# Substitutions in a minibinder against a PIN domain-containing protein

A surface that mixes exposed aromatic and aliphatic side chains with acidic and hydroxyl groups poses two problems for a binder. It must cover the nonpolar atoms closely, and it must find partners for any polar groups it shields from water. The site studied here, formed by helices and loops of a PIN domain-containing protein from Actinomycetes, was such a surface. All structures and binding effects described below were computed, and none was measured.

Target sequence: MIDEATAVVFDVNVYLDYILGDDGSWPLLPDVPPTTDNASADAVALAFSARFRLYCSPHILRNVARVMRLTGHTEATIEAFCAAVVEMCEFSGGGVIEPTTRDHGVRDFEDNAIVSLARDPAVDALIIVTSDADLLDLGPAWHGRLIMRPRAFVRRVVAP

Starting 70-residue minibinder: RRRFFDFDFRDYNERAIRLFFKFFLIFLLYYSEKAEEYGDDDDDAREEYEDVLDVFEYYVGRYEEYLREQ

This is the structural model for those sequences.
């Protein structure tokens, strides 16, 4: 199902779970089976292998940076992380896209930014990966797109 | 919990390897900064840094072995 032509969007919380760690975990590996307690970190590690096209937006990067700053990361670390995310998206065959139109159905500003990216014609993401309950409540299918938690996503990527 | 995988750098192109180490260095920088900021007053911060450094050195060692085998 998921292959290198599949366009995917990660919600802000995926990147935050990766960089901030959950349960003292932090991700290490570029091509993993699901072997950590941090499924978001596993999802990011799978992007290192270009198994799918990862798309991001300036909005997502700004929110990751904002939360990193609030949690005590230095500007140097924040800039390095955001640059690495951009490089990863480009390596995967995706990229950083500013959506051209706003979704009219999703009211929450942060959720709207995610679904607007996924629907953008330059992206047309099949999968939105998120831990956010409000986004997950839109689906599992929303306008022909799958919305799923990181663990479910990792399992689909590594499944035979 | 952290896990160390036995993997083969031969399975990855050079750009993927560089991305891996780039992200790893970002984590190492952050934990180094925490350990310096809290110093002797926070053994947990120092232990976290030492744990991350141990894993980093493991992967660097594996990469050096890979390069020798080219």
């Amino acid at each position: 199902m998921i292959d290198e032509a599949t366009a995917v969007v990660f919600d802000v919380n995926v990147y935050l779970d990766y960089i901030l760690g959950d349960d003292g975990s932090w991700p290490l590996l570029p091509d993993v089976p699901p072997t950590t307690d941090n499924a978001s970190a596993d999802a990011v590690a799978l992007a290192f292998s270009a198994r799918f096209r990862l798309y991001c937006s300036p909005h997502i990067l700004r929110n990751v940076a904002r939360v990193m700053r609030l949690t005590g990361h230095t500007e140097a670390t924040i800039e390095a992380f955001c640059a690495a995310v951009v490089e990863m998206c480009e390596f995967s065959g995706g990229g950083v896209i500013e959506p051209t139109t706003r979704d009219h159905g999703v009211r929450d500003f942060e959720d709207n930014a995610i679904v607007s990216l996924a629907r953008d014609p330059a992206v047309d993401a099949l999968i939105i990966v998120t831990s956010d309950a409000d986004l997950l409540d839109l689906g599992p299918a929303w306008h022909g797109r799958l919305i799923m938690r990181p663990r479910a996503f990792v399992r689909r990527v590594v499944a035979p | 919990r952290r896990r160390f995988f036995d993997f083969d750098f031969r399975d990855y192109n050079e750009r993927a390897i560089r991305l891996f180490f780039k992200f790893f260095l970002i984590f190492l920088l952050y934990y180094s900064e925490k350990a310096e900021e809290y110093g002797d007053d926070d053994d947990d911060a120092r232990e976290e840094y030492e744990d991350v450094l141990d894993v980093f050195e493991y992967y660097v060692g594996r990469y050096e072995e890979y390069l020798r085998e080219q």

The binder met the target through its N-terminal loop, a long first helix and part of a second helix. A script chose the substitutions, all in the binder. Each design was made from, and compared with, the best design so far, called the incumbent.

## Around target W26 and the binder's N-terminal loop

F24Y/V55I ranked lower than the starting design. Binder F24 in the first helix and V55 in the second had both rested against target W26, and the variant yielded no reliable model of the complex. An added hydroxyl or an extra carbon may have disturbed the fit around the tryptophan, but the two effects could not be separated.

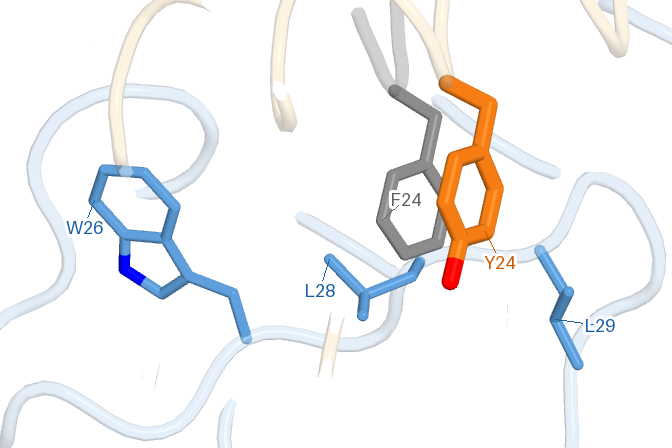
F24Y near target W26, L28 and L29, with the old side chain in gray, the new one in orange and target residues in blue. The close-ups each come from a single predicted structure, whose polar contacts are dashed; some don't hold up in repeat predictions, and the text doesn't count them.

R2M was expected to hurt binding. Binder R2, in the N-terminal loop, had only grazed target W26, yet with methionine there the binder could not be placed with confidence. So marginal a contact did not explain the result.

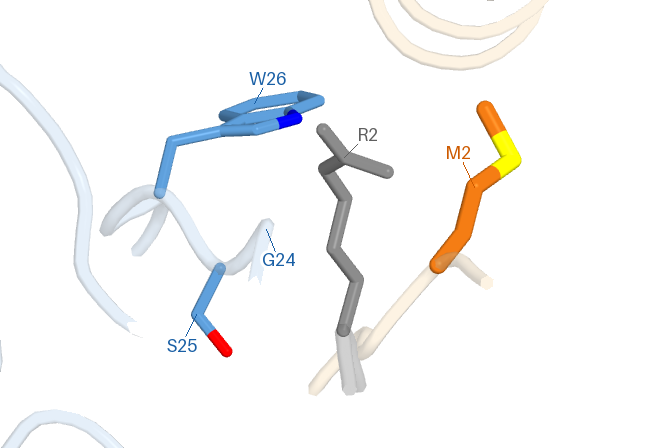
R2M near target G24, S25 and W26, with the variant laid onto the earlier design's pose.

V55A ranked about level with the incumbent and was not kept. Alanine still touched target W26, which suggested that valine's two extra methyl groups added little there.

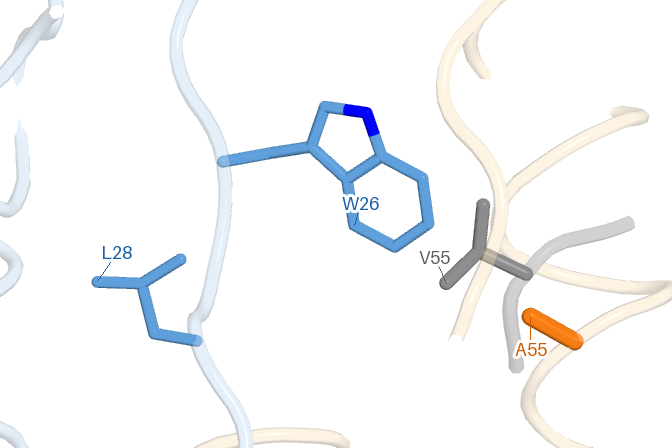
V55A beside target W26 and L28.

By the model, R2F/V55E was less likely to bind. It exchanged the lightly engaged arginine for an aromatic ring and put a carboxylate where valine had met target W26. No dependable pose emerged. Shielding a charge against the indole could be costly, although the loss of R2 may also have contributed.

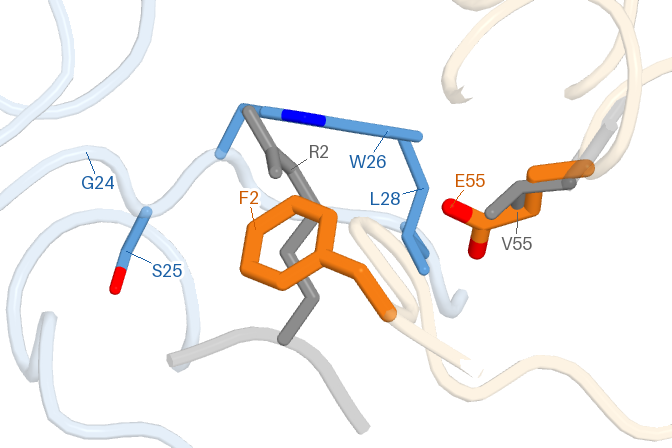
R2F/V55E near target G24, S25, W26 and L28, with the variant laid onto the earlier design's pose.

The R3Y/E33D design ranked lower, and its placement on the target was uncertain. Binder R3 had lain against target T35, while E33, far along the first helix, had met target T74. Either losing the flexible cation or shortening the acid could have been responsible.

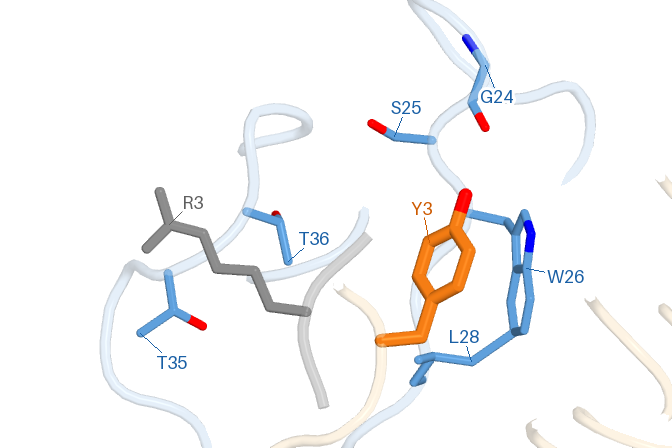
R3Y near target W26, L28, T35 and T36, with the variant laid onto the earlier design's pose.

## The binder's first helix and the target's nonpolar surface

F27L was expected to hurt. Binder F27, midway along the first helix, had fitted against target Y18, I19 and P27, whereas the leucine variant had no well-defined binding mode. Leucine is also hydrophobic, so the position appeared to need the reach or flat face of the phenyl ring.

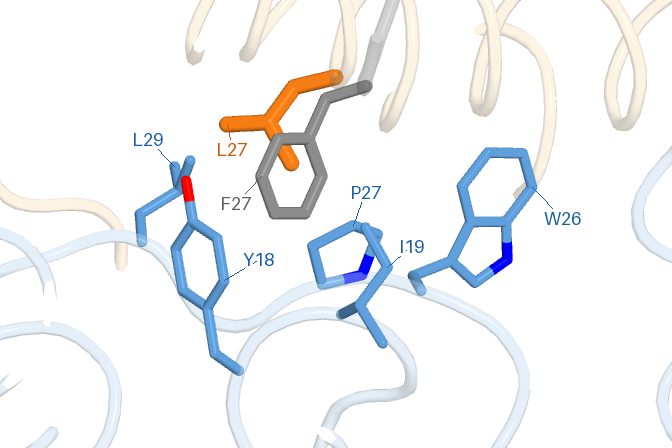
F27L among target Y18, I19, W26, P27 and L29.

Y12K/F27Y also ranked below the incumbent, with no trustworthy pose. Lysine removed the loop ring that had covered target P30, and tyrosine brought a hydroxyl into the mostly nonpolar surroundings of binder position 27. Either was a plausible liability.

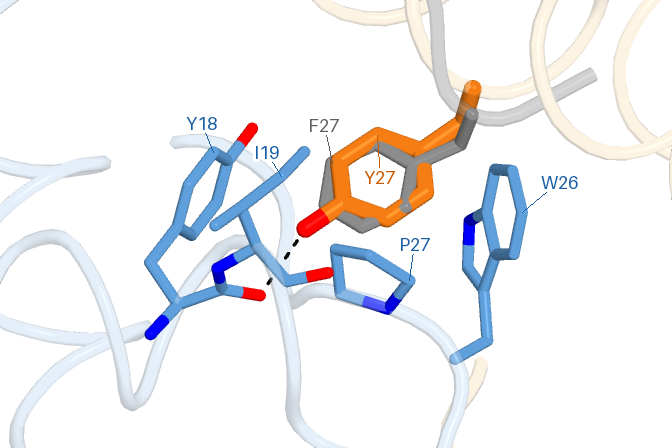
F27Y among target Y18, I19, W26 and P27.

R15K ranked higher and became the incumbent. Near the start of the first helix, lysine lay against target F91 as arginine had done, keeping a positive charge on a slimmer side chain. Farther along, binder L29 gained contact with target T77. A small adjustment of the helix may have helped, but the local contacts offered no clear reason for the gain.

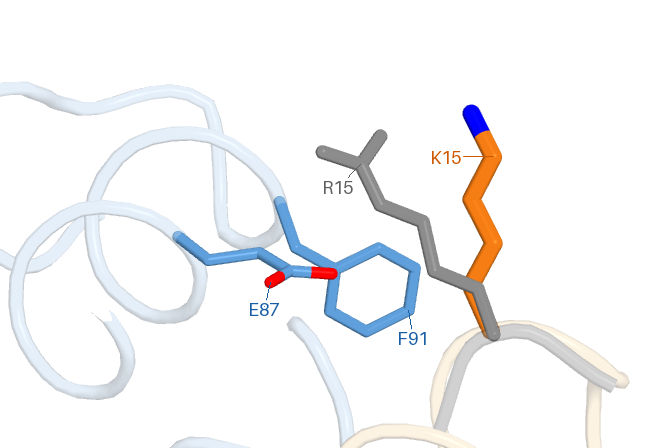
R15K beside target E87 and F91.

On this new background, F27N was far less likely to bind, by the model. The phenylalanine had reached target Y18, I19, W26 and P27, and without it the complex was no longer predicted with confidence. A short amide presumably covered little of this patch and lacked good hydrogen-bonding partners there.

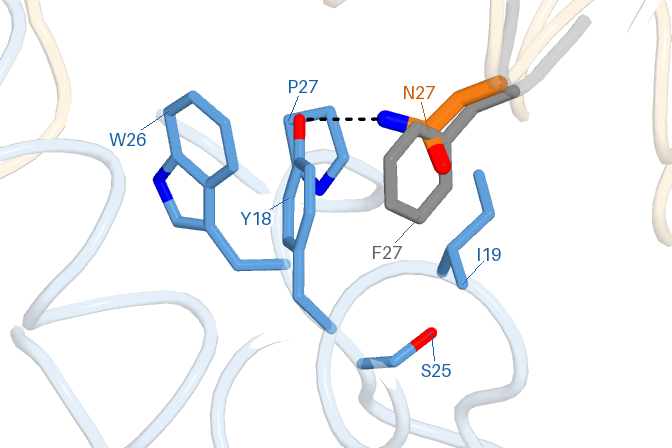
F27N among target Y18, I19, S25, W26 and P27.

R18H/F27D ranked lower and gave no credible pose. Binder R18 had formed a salt bridge with target E87, for which the shorter, largely neutral histidine would be a poor substitute. Aspartate meanwhile put a charge in the nonpolar patch that F27 had filled. Both changes could have contributed.

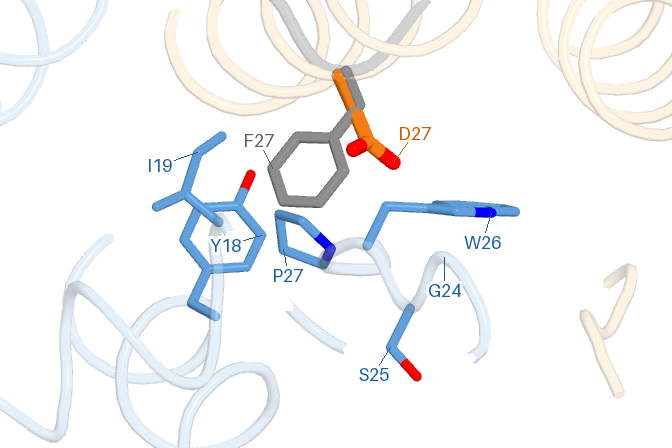
F27D among target Y18, I19, G24, S25, W26 and P27.

F20Q/F24L was expected to hurt greatly. These binder phenylalanines, one helical turn apart, had lined a target loop, F20 against P27, L28 and L29, and F24 against W26 and P27. With glutamine and leucine, the docking became unreliable. The likely cause was lost aromatic coverage of the loop, though each ring's share remained unknown.

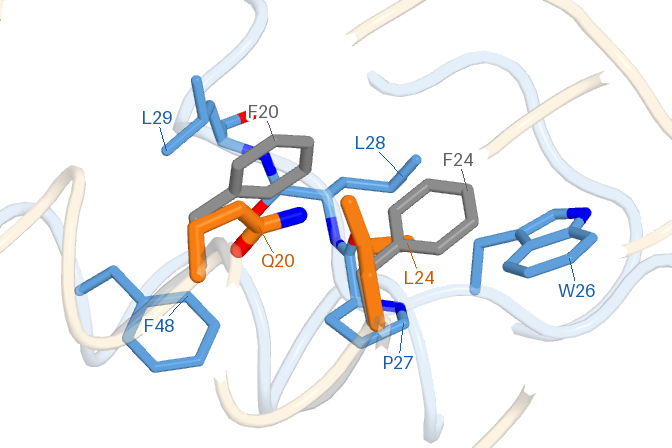
F20Q/F24L along target W26, P27, L28, L29 and F48.

F23Y ranked far lower. Binder F23 had occupied a pocket lined by target Y18, P27, F48, F81, A84, V85 and M88. A single added hydroxyl was enough to leave the pose in doubt, suggesting that the pocket had no spare room, no suitable polar partner, or neither.

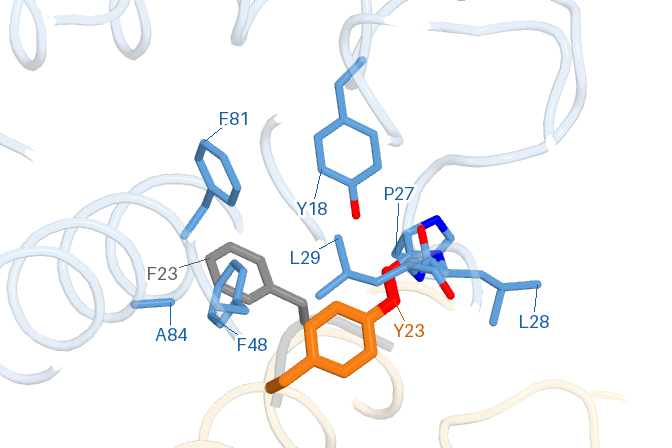
F23Y among target Y18, P27, L28, L29, F48, F81 and A84.

The model rated A16N/F20K much less likely to bind and found no convincing arrangement for it. Binder A16 had touched target F91, and F20 had covered target P27, L28 and L29. Both nonpolar contacts were replaced by polar or charged groups, which are costly to remove from water, but neither substitution was tested alone.

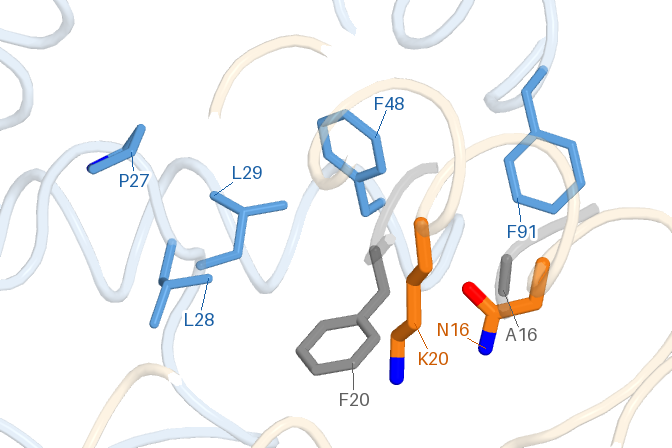
A16N/F20K near target P27, L28, L29, F48 and F91.

F23W, too, ranked far below the incumbent and lacked a secure pose. Tryptophan kept aromatic character in the pocket around target F48, F81 and M88 but added bulk and a polar NH. Together with F23Y, this pointed to a cavity closely matched to phenylalanine.

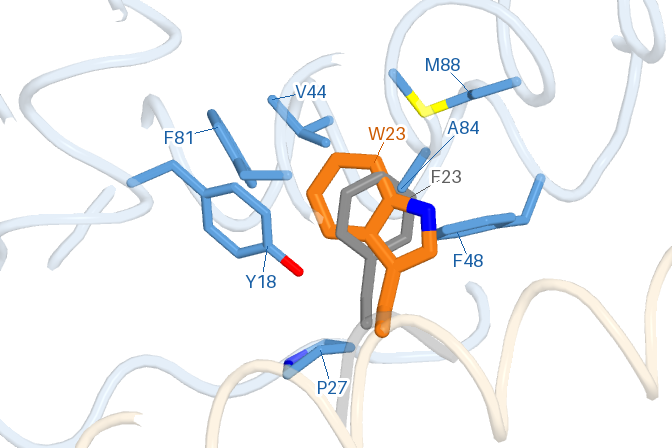
F23W among target Y18, P27, V44, F48, F81, A84 and M88.

## The rim near target H73 and P30

F5P/Y30V was expected to help greatly and became the incumbent, with R15K retained. In the binder's loop, proline kept the contact that F5 had made with target V32 but gave up the one with T35. In the first helix, valine preserved the contact of Y30 with target H73 and added one with target I19. Nearby, binder Y31 gained a hydrogen bond to the backbone of target S25, and binder E33 now both touched and hydrogen-bonded to target H73.

The smaller side chain at position 30 may have let the helix settle closer, while proline may have stiffened the loop. The predicted gain belonged to the pair.

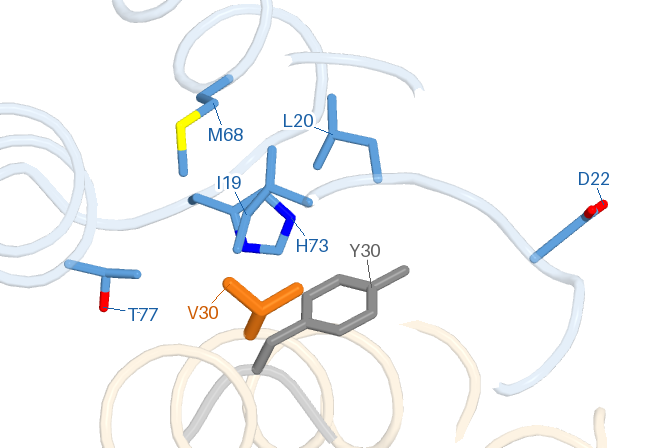
Y30V among target I19, L20, D22, M68, H73 and T77.

E33D/E48Q ranked lower. In the incumbent, binder E33 hydrogen-bonded to the side chains of target H73, T74 and T77 and to the T74 backbone. Aspartate kept all but the bond to the T74 side chain. In the second helix, binder E48 had only brushed target D22, whereas glutamine hydrogen-bonded to it. Binder K15 and F23 also lost contact with target E87 and V85, respectively. The new bond apparently did not offset the losses, perhaps because the shorter acid had less reach, though neither substitution was isolated.

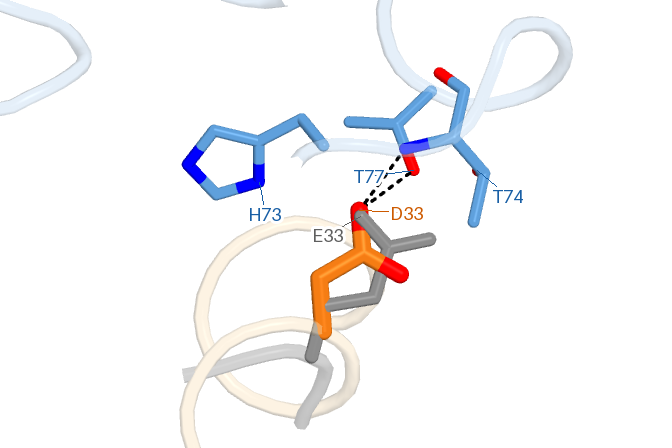
E33D beside target H73, T74 and T77.

A16T/Y31K was about as likely to bind as the incumbent, by the model, and was not adopted. Binder A16 had touched target F91, but threonine met target P30 and F48 and hydrogen-bonded to the F48 backbone. At binder position 31, lysine traded tyrosine's bond to the backbone of target S25 for one to that of G21. Binder F23 lost contact with target P27, and binder L29 with target T77. Gains and losses seemed to balance.

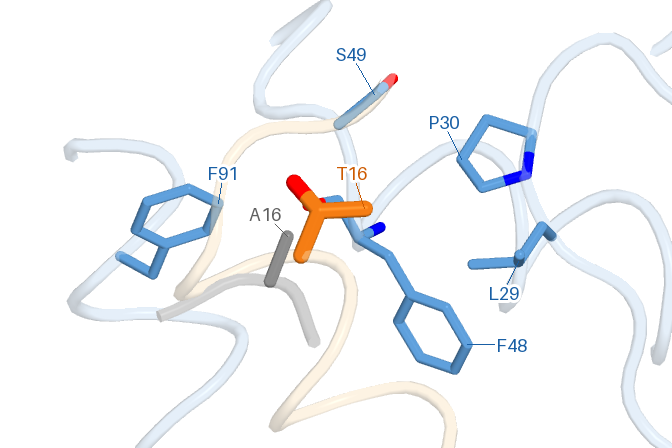
A16T near target L29, P30, F48, S49 and F91.

Y12F left the ranking essentially unchanged, so the incumbent stayed. Phenylalanine in the binder's loop still covered target L29 and P30 and also reached D31, but the hydrogen bond to the P30 backbone was gone. Binder P5 gained contact with target L28, while binder K15 lost it with target E87. Binder D11 and E48 came close to the like-charged target D31 and D22, respectively. On balance, the tyrosine hydroxyl appeared dispensable.

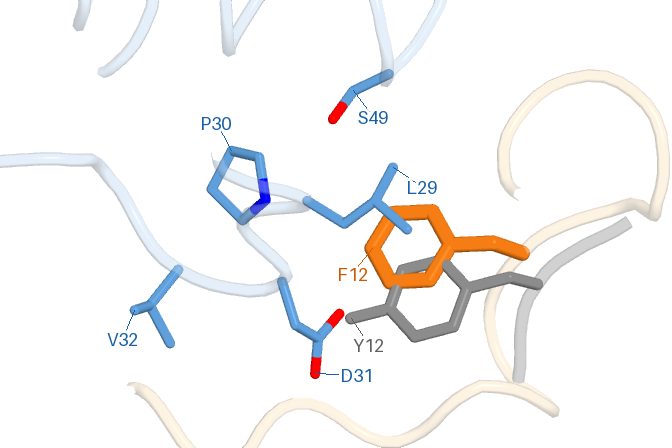
Y12F near target L29, P30, D31, V32 and S49.

F27W/E33H was expected to hurt severely. Unlike binder F27, tryptophan did not touch target Y18 or I19. It lay along the target loop from G24 to P27 and hydrogen-bonded to the S25 backbone, a bond that binder Y31 lost. Histidine gave up the glutamate's hydrogen bonds to target H73, T74 and T77, instead bonding to the T71 backbone and touching G72 and H73. Binder K15 also lost contact with target E87. A nonpolar anchor and a polar network were disrupted together, so the penalty could not be assigned to one.

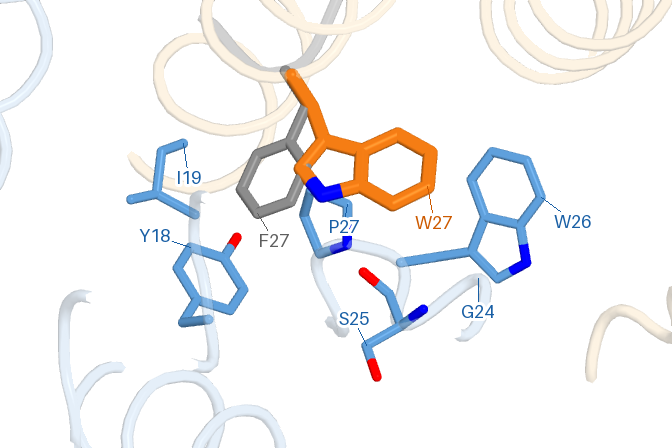
F27W among target Y18, I19, G24, S25, W26 and P27.

## What the predictions favored at this site

The best design overall was F5P/R15K/Y30V. It ranked far above the starting design, and its interface was predicted with confidence.

Final sequence: RRRFPDFDFRDYNEKAIRLFFKFFLIFLLVYSEKAEEYGDDDDDAREEYEDVLDVFEYYVGRYEEYLREQ

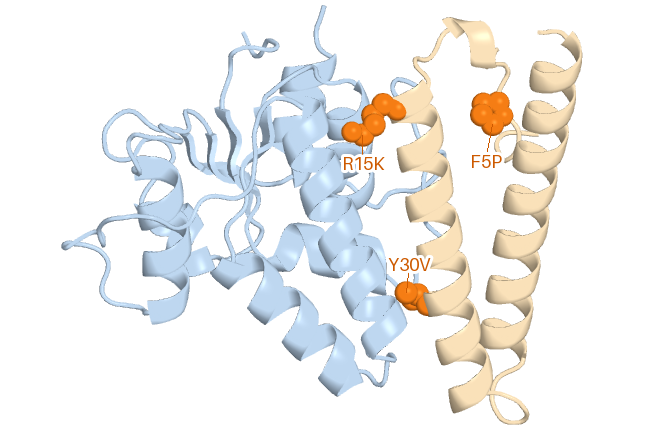
The whole final complex, with the target in pale blue, the binder in pale orange and the side chains that differ from the start as orange spheres.

The predictions favored a row of phenylalanines on the binder's first helix. The evidence was clearest for F23, in the pocket around target F48, F81 and M88, and for F27, against target Y18, I19 and P27. Binder F20 and F24 covered the target loop from W26 to L29, although their replacements were tested only in pairs.

Around this core, the favored design placed binder R18 and K22 in salt bridges with target E87, and lysine rather than arginine at position 15, against target F91. It paired a compact valine at position 30 with proline at position 5, and used the long acid E33 to reach target H73, T74 and T77. Binder position 55 accepted alanine as well as valine, and position 12 accepted phenylalanine as well as tyrosine.

The changes to avoid, by the model, were a larger or more polar ring at binder position 23 and a smaller or polar side chain at position 27. Designs that put polar groups at position 20, or replaced R2 or E33, also ranked lower, though with less certain causes.